The target was an ANTAR domain-containing protein from Saccharopolyspora, or possibly just one domain of it: MSPSSHHGIVGQVQAAVDTALVKVLTVDAAAMPRVRSQVQHALGLLVQIDGDQAIIVHDAADVIRAADEHLNAGRWQEARCALVTARGRLARPGARYTGTTSPTDNPTPE

The starting binder was a nanobody of 124 residues: QVQLVESGGGLVQPGGSLRLSCAASGFTLAYYNMGWFRQDPGKEREFVAALPWLGRSTAYADSVKGRFTISRDNAKNTLYLQMNNPKPEDTAVYYCARDDRSRPRFRAENIDYWGQGTQVTVSS

The two are predicted to dock like this:
């Protein structure tokens, strides 16, 4: 469970990853195109990220991209593992990340 | 299967312009760090320009800054190099390149896929 807001692009990426995971956990392999569509939506949002937000999401971005590659290759279990890892990297605790230049707290809860 | 196919090379006059294209297949170009390198016969491949997929900061070799522009068209899955005001020293084979890492270095040894190359000749 994540109490964080998802109004920003990072939050939208979190929501897309969460949606893909729910679909992976609740449907069979025949629903893979829908899972991949959510992963590709997350990747599309990542491409729009700029500045300090890009630094925050780099490690998650790698595994989200790997999930898409696994889904394309029919590697269902590897895709699931990658999505779990991505969720974990996106949900890192704390209001601040190393490398941010803003002195003002972002709205991320602590 | 990952493929990179360059086109648009040829003969160009100094002070003219030329646009190189790199059509990508087998992957979504927008999700990878992409770049252009060039090579004279008998020499190592030289970095020209880079387009990271995250953060959108472009990078250029000092020798081409202000003259060349890297860009992409996500709908066409294609990378471009716009070459304005080319000089005779820009004569080379130009290669499209994919860097597999999220935090790119754009060194030749870090490239996982290369195109076949396209010749650009700038007349003297």
């Amino acid at each position: 469970m994540s109490p964080s807001s998802h109004h920003g692009i990072v939050g939208q990426v979190q929501a897309a990853v969460d949606t893909a995971l729910v679909k992976v956990l609740t449907v069979d392999a025949a629903a893979m195109p829908r899972v991949r569509s959510q992963v590709q939506h997350a990747l599309g949002l990542l491409v729009q990220i700029d500045g300090d937000q890009a630094i925050i999401v780099h490690d998650a971005a790698d595994v989200i991209r790997a999930a898409d590659e696994h889904l394309n290759a029919g590697r269902w279990q590897e895709a699931r593992c990658a999505l779990v890892t991505a969720r974990g990297r996106l949900a890192r605790p704390g209001a601040r990340y190393t490398g941010t230049t803003s002195p003002t707290d972002n709205p991320t809860p602590e | 299967q990952v493929q990179l196919v360059e086109s648009g090379g040829g003969l160009v006059q100094p002070g003219g312009s030329l646009r190189l294209s790199c059509a990508a297949s087998g992957f979504t170009l927008a999700y990878y760090n992409m770049g252009w390198f060039r090579q004279d016969p008998g020499k190592e491949r030289e970095f020209v320009a880079a387009l990271p997929w995250l953060g959108r900061s472009t990078a250029y070799a000092d020798s081409v800054k202000g003259r060349f522009t890297i860009s992409r068209d996500n709908a066409k899955n294609t990378l471009y190099l716009q070459m304005n005001n080319p000089k005779p020293e820009d004569t080379a084979v130009y290669y499209c390149a994919r860097d597999d890492r999220s935090r790119p270095r754009f060194r030749a040894e870090n490239i996982d896929y290369w195109g076949q190359g396209t010749q650009v000749t700038v007349s003297s």

The site lay mainly on the target's helices, with a hydrophobic patch of Leu43, Leu46, Val47 and Ala61 beside a polar stretch of His58, Asp62, Arg65 and Glu69. The binder's CDR1 spanned both, with Tyr31 on the patch and Tyr32 by the charges. From CDR2, Trp53 and Leu54 packed into the patch, while CDR3 brought Ser102 and Arg103 to the polar side. These numbers run sequentially along each chain and follow no antibody scheme.

Every structure and outcome here was computed, and none was confirmed by experiment. Each step was compared with the parent, meaning the best design up to that point.

When Y32R went into the binder, predicted affinity for the target rose. In CDR1, Tyr32 had packed on the target's Arg65 and hydrogen-bonded to Glu69. Arginine kept the packing and made a salt bridge with Glu69, which presumably outweighed the like charge of Arg65 nearby. The binder's Ser102 also gained a hydrogen bond to Arg65, while its Asp100 lost one. This mutant became the parent.

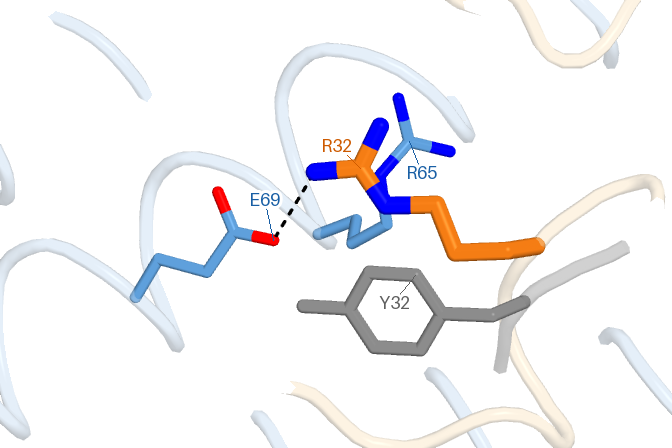
Y32R beside the target's Arg65 and Glu69, with the old side chain in gray, the new one in orange and target residues in blue. The close-ups each come from a single predicted structure, whose polar contacts are dashed; the text counts only contacts that most of the models share.

Honestly, the S102K mutant looked like a step backward in the prediction. Ser102, in CDR3, had rested on the target's His58 and hydrogen-bonded to Asp62 and Arg65. Lysine found a salt bridge with the target's Asp59, but it gave up those hydrogen bonds and came near the positive Arg89, and the pose shifted. The long side chain apparently fitted less well, so serine stayed.

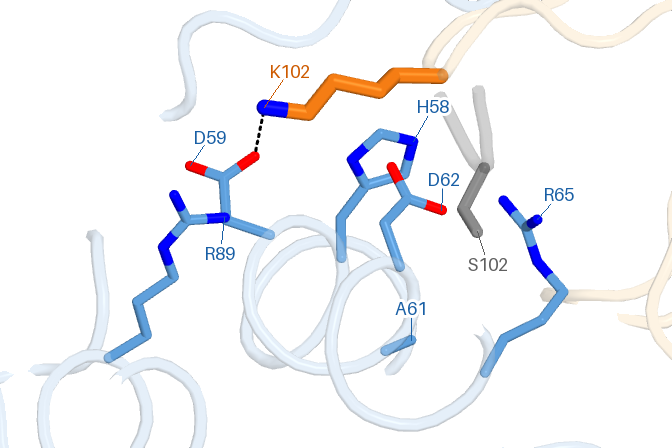
S102K with the target's His58, Asp59, Asp62, Arg65 and Arg89.

According to the prediction, Y31M made the binder far worse at holding the target. Tyr31 had laid its ring against the target's Leu43, Val47 and Arg65, with a backbone hydrogen bond to Arg65. With methionine, no reliable placement of the binder emerged. A flexible chain, although hydrophobic, may have been a poor substitute for a flat ring.

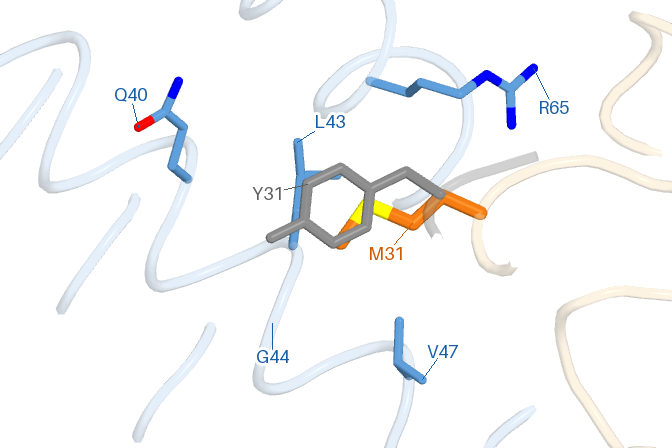
Y31M near the target's Leu43, Val47 and Arg65.

With L54W in the binder, predicted affinity fell sharply. Leu54, in CDR2, had sat against the target's Leu46 and His58. The tryptophan mutant had no trustworthy pose, so its contacts could not be read, but a rigid double ring was plausibly too bulky for that space.

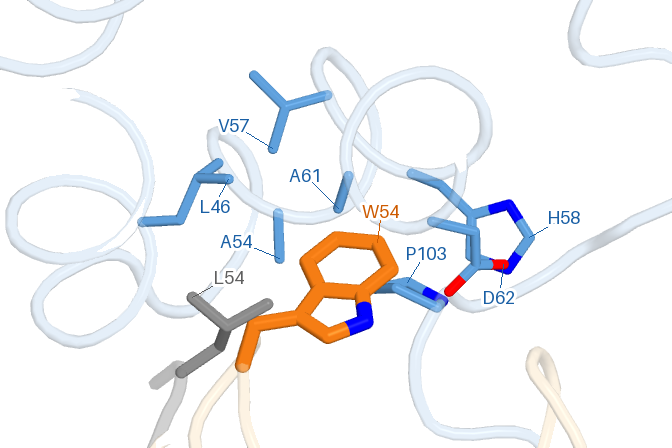
L54W among the target's Leu46, Ala54, His58 and Ala61.

The R32E mutant looked like a big step backward in the model. It reversed the charge that had paired with the target's Glu69, and the binding pose became uncertain. You might have expected glutamate to suit the target's Arg65, but repulsion from Glu69 probably mattered more. The parent kept Arg32.

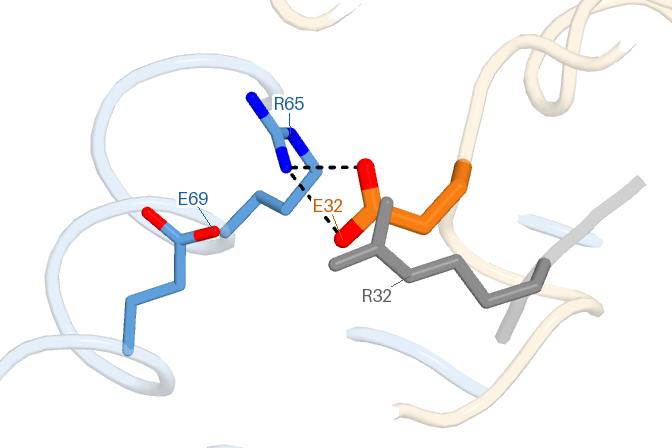
R32E beside the target's Arg65 and Glu69.

G55Y, the prediction said, left the binder worse at holding the target. Gly55, in CDR2, had only grazed the target's Ile49, Asp50, Gly51 and Ala54. Tyrosine packed on Ala54, but the pose moved and the binder's Ser102 came off His58. Making room for the ring seemed to cost more than the new contact returned.

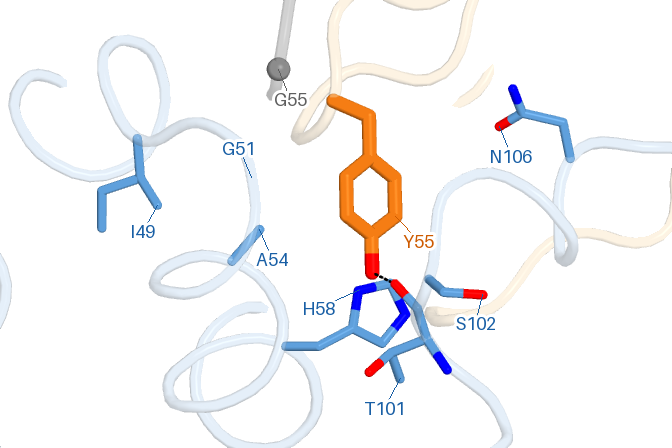
G55Y near the target's Ile49, Gly51, Ala54 and His58.

Putting L54M into the binder raised its predicted affinity. Methionine kept leucine's contacts with the target's Leu46 and His58, and it also reached Ile49, Ala54 and Ala61. A slender, unbranched chain could presumably follow this mostly hydrophobic surface in a way that neither leucine nor tryptophan could. The new parent carried both Y32R and L54M.

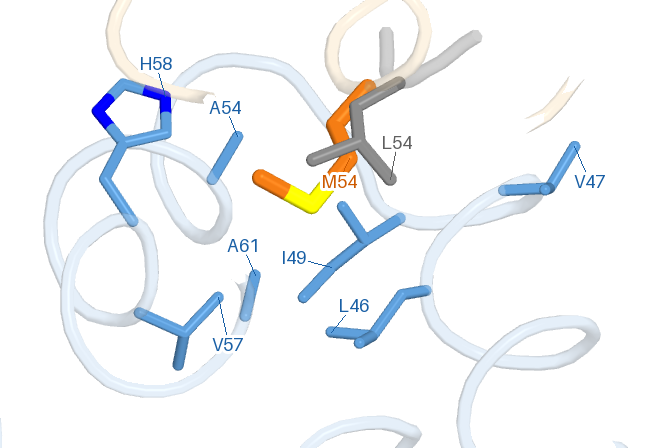
L54M among the target's Leu46, Ile49, Ala54, His58 and Ala61.

Honestly, the modelled G55T mutant looked like a serious setback. In this parent, Gly55 made a backbone-to-backbone hydrogen bond with the target's Ile49. Threonine lost it and merely brushed Ala54. The pose shifted, taking the binder's Met54 off Ile49 and its Pro104 off His58. A branched side chain probably hindered the close approach that glycine allowed.

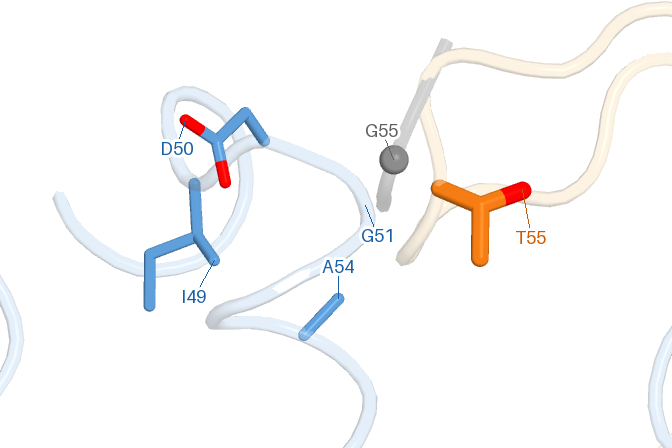
G55T by the target's Ile49, Asp50, Gly51 and Ala54.

According to the prediction, Y31W made the binder no better or worse at holding the target. Tryptophan preserved tyrosine's packing on the target's Leu43, Val47 and Arg65, along with the backbone hydrogen bond, and added a contact with Gly44. There seemed to be room for a larger ring but no reward for it, and Tyr31 stayed.

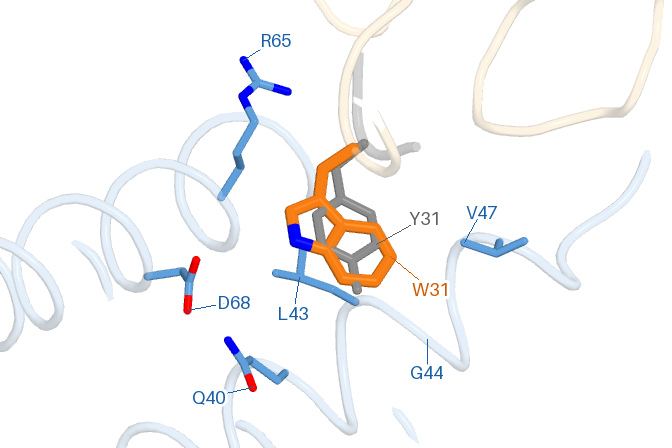
Y31W against the target's Leu43, Gly44, Val47 and Arg65.

When Y31F went in, predicted affinity held. Phenylalanine no longer packed on the target's Arg65, but it kept the backbone hydrogen bond and still covered Leu43 and Val47. That suggested the ring mattered much more than tyrosine's hydroxyl. The parent was unchanged.

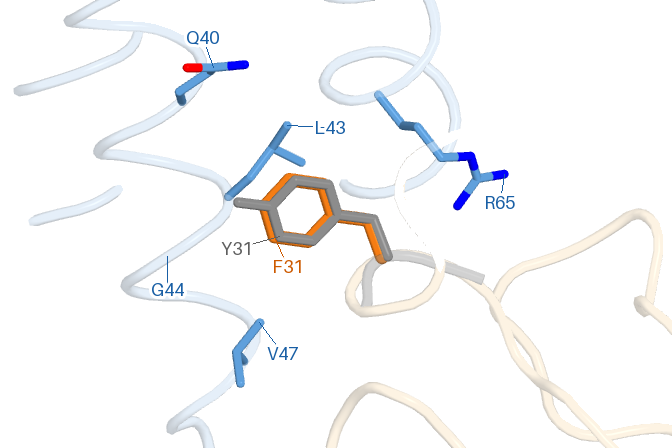
Y31F with the target's Leu43, Val47 and Arg65.

The Y31D mutant looked like a long step backward in the prediction, and it gave no dependable pose. Aspartate replaced the ring on the target's Leu43 and Val47 with a short, charged group, a poor match for hydrophobic neighbors even with Arg65 close by. Of the residues tried here, only the aromatics had supported the interface.

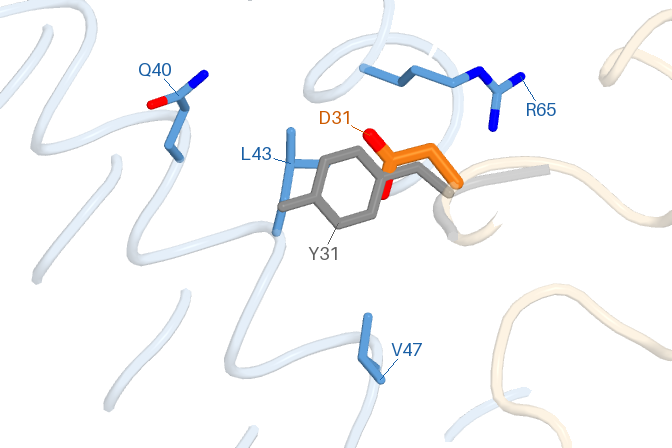
Y31D, laid onto the parent's pose, with the target's Leu43, Val47 and Arg65.

By the model's account, R105T made the binder worse at holding the target. The binder's Arg105, in CDR3, had only a glancing contact with the target's Asp105. Threonine made no lasting contact, and the binder's Pro104 left His58. Losing a loose attraction between opposite charges may have contributed, though such thin contacts explained little.

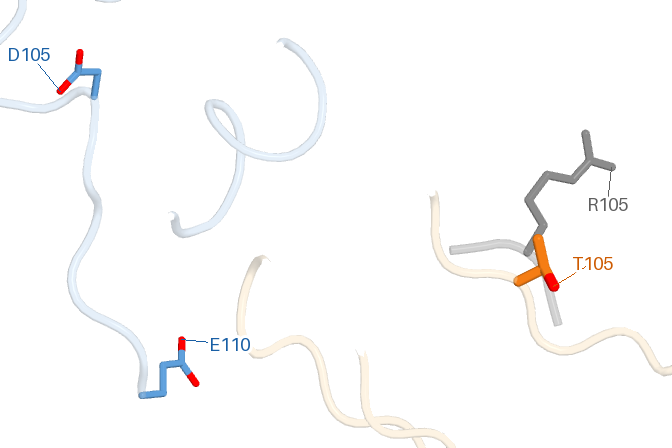
The binder's R105T near the target's Asp105 and Glu110.

Once S102G was in the binder, predicted affinity dropped steeply. Glycine hardly reached the target's Asp62, and serine's hydrogen bonds to Asp62 and Arg65 disappeared, as did its packing on His58. The pose shifted, and the binder's Met54 and Pro104 lost their hold on Ile49 and His58, respectively. That small hydroxyl side chain had apparently helped to position the whole binder.

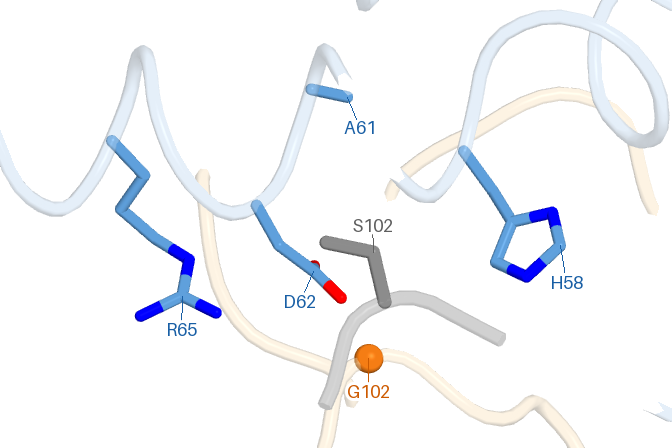
S102G with the target's His58, Ala61, Asp62 and Arg65.

Honestly, the G55R mutant looked like a major loss in the prediction. Its backbone kept glycine's hydrogen bond to the target's Ile49 and added bonds to Val47 and Gly51. But the pose changed, and the binder's Met54 lost its packing on Ile49 and Ala61. Every side chain tried at position 55 had moved the binder, suggesting that this spot had little room for one.

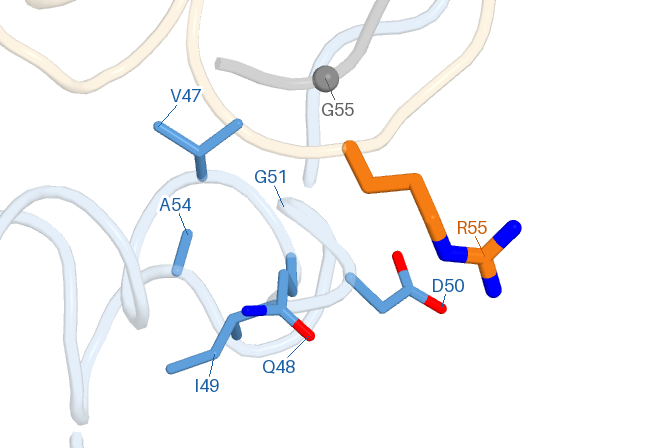
G55R along the target's Val47, Ile49 and Gly51.

The prediction had A59D leaving the binder about as good at holding the target. Neither alanine nor aspartate made a stable target contact from this CDR2 position, and Ala59 stayed. The binder's Pro104 slipped off His58 here too, without evident cost, so that contact was unlikely to explain the earlier losses by itself.

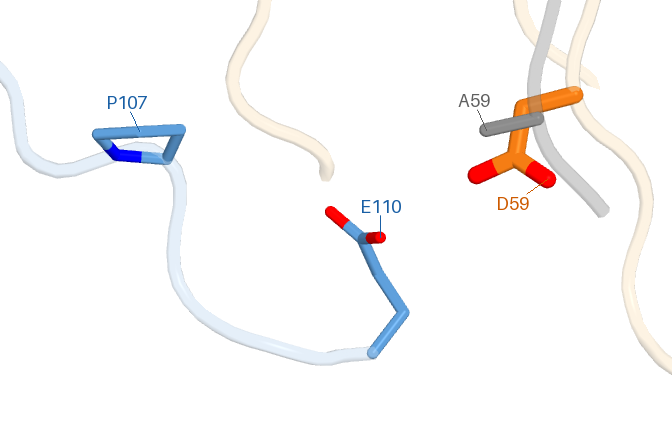
The binder's A59D with the target's Pro107 and Glu110.

When S102T went into the binder, predicted affinity fell. Threonine reproduced serine's packing on the target's His58 and its hydrogen bonds to Asp62 and Arg65, so the contacts did not explain the result. Perhaps the extra methyl group was awkward in a snug space. Serine had now outperformed a longer, a smaller and a branched replacement.

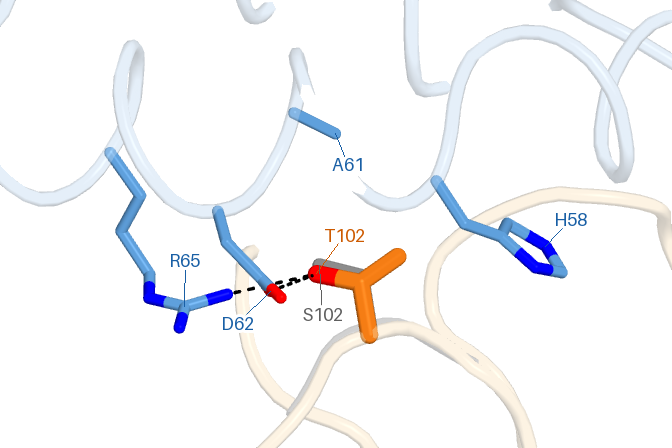
S102T with the target's His58, Asp62 and Arg65.

The R103I mutant looked like a step backward in the model. Arg103, in CDR3, had packed on the target's His58 and formed a salt bridge with its Asp105. Isoleucine kept only the packing. Next door, the binder's Ser102 lost its backbone hydrogen bond to Asp62 and its bond to Arg65, and Pro104 left His58. Arginine may have steadied this loop as well as supplying charge.

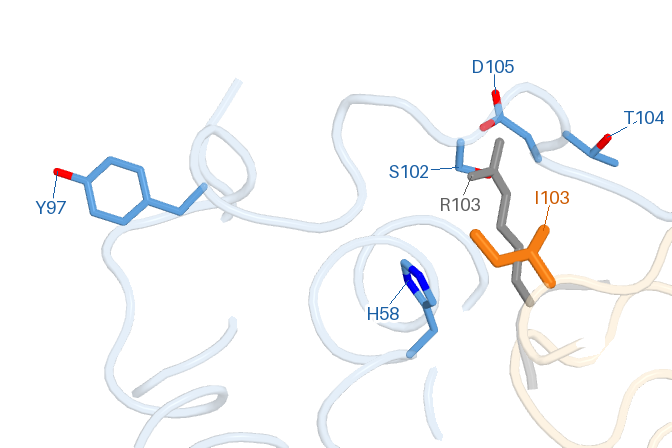
R103I near the target's His58, Tyr97 and Asp105.

According to the prediction, P52F and R56N together made the binder better at holding the target. In the parent, neither CDR2 residue had a consistent target contact, Arg56 having lost its initial hydrogen bond to the backbone of Val47. Now Phe52 packed on the target's Pro107, a favorable kind of ring-on-ring contact, and Asn56 lightly touched Val47. The pose shifted, and the binder's Gly55 gained a backbone hydrogen bond with Val47 while its Pro104 left His58. Neither mutation was tried alone, so the credit belonged to the pair, and both were kept.

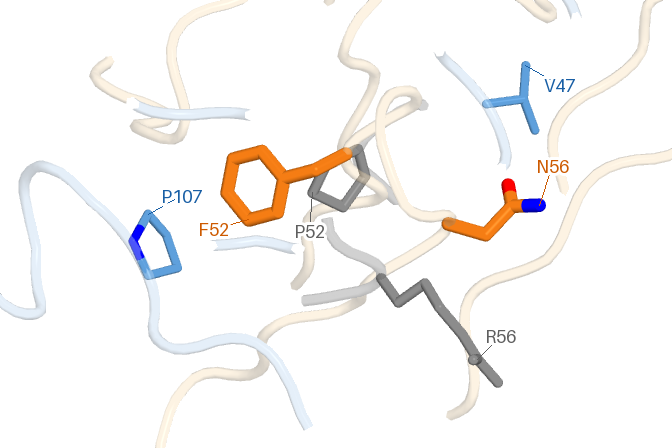
P52F and R56N with the target's Val47 and Pro107.

The best design overall carried Y32R, P52F, L54M and R56N. Its predicted binding was far better than that of the starting design, and its interface was modelled with confidence.

Its sequence was: QVQLVESGGGLVQPGGSLRLSCAASGFTLAYRNMGWFRQDPGKEREFVAALFWMGNSTAYADSVKGRFTISRDNAKNTLYLQMNNPKPEDTAVYYCARDDRSRPRFRAENIDYWGQGTQVTVSS

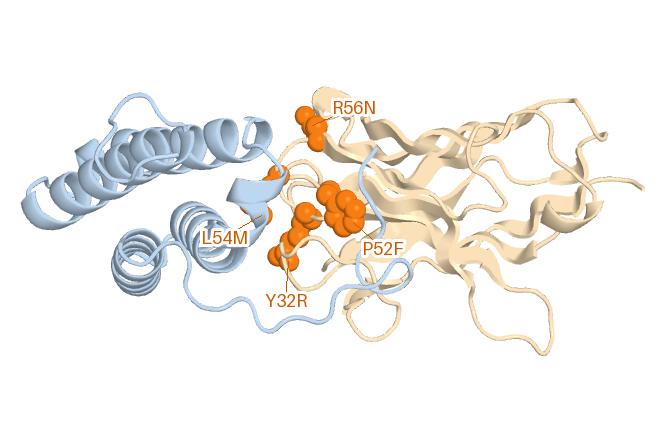
The whole final complex, with the target in pale blue, the binder in pale orange and the side chains that differ from the start as orange spheres.

So what did this target want from a binder? On the hydrophobic patch, the predictions favored an aromatic ring at binder position 31, over the target's Leu43 and Val47, and a flexible methionine at 54, against Leu46, Ala54, His58 and Ala61. The binder's Trp53 also covered this patch, though it was never varied. At 55 they favored glycine, whose backbone paired with that of the target's Val47 and Ile49.

On the polar side, they favored arginine at binder position 32 for the target's Glu69, serine at 102 for Asp62 and Arg65, and arginine at 103 against His58. They also preferred arginine to threonine at 105, for less clear reasons. Phe52 and Asn56 were favored as a pair, in a pose where the binder's Phe52, Ala59 and framework Phe47 all packed on the target's Pro107, and its Arg107 made a salt bridge with the target's Asp105.

The predictions argued against losing the binder's ring at 31, placing a negative charge at 32, crowding 54 with tryptophan, adding a side chain at 55, or replacing Ser102 or Arg103. Extra contacts often failed to help, especially when they came at the expense of those the binder already had.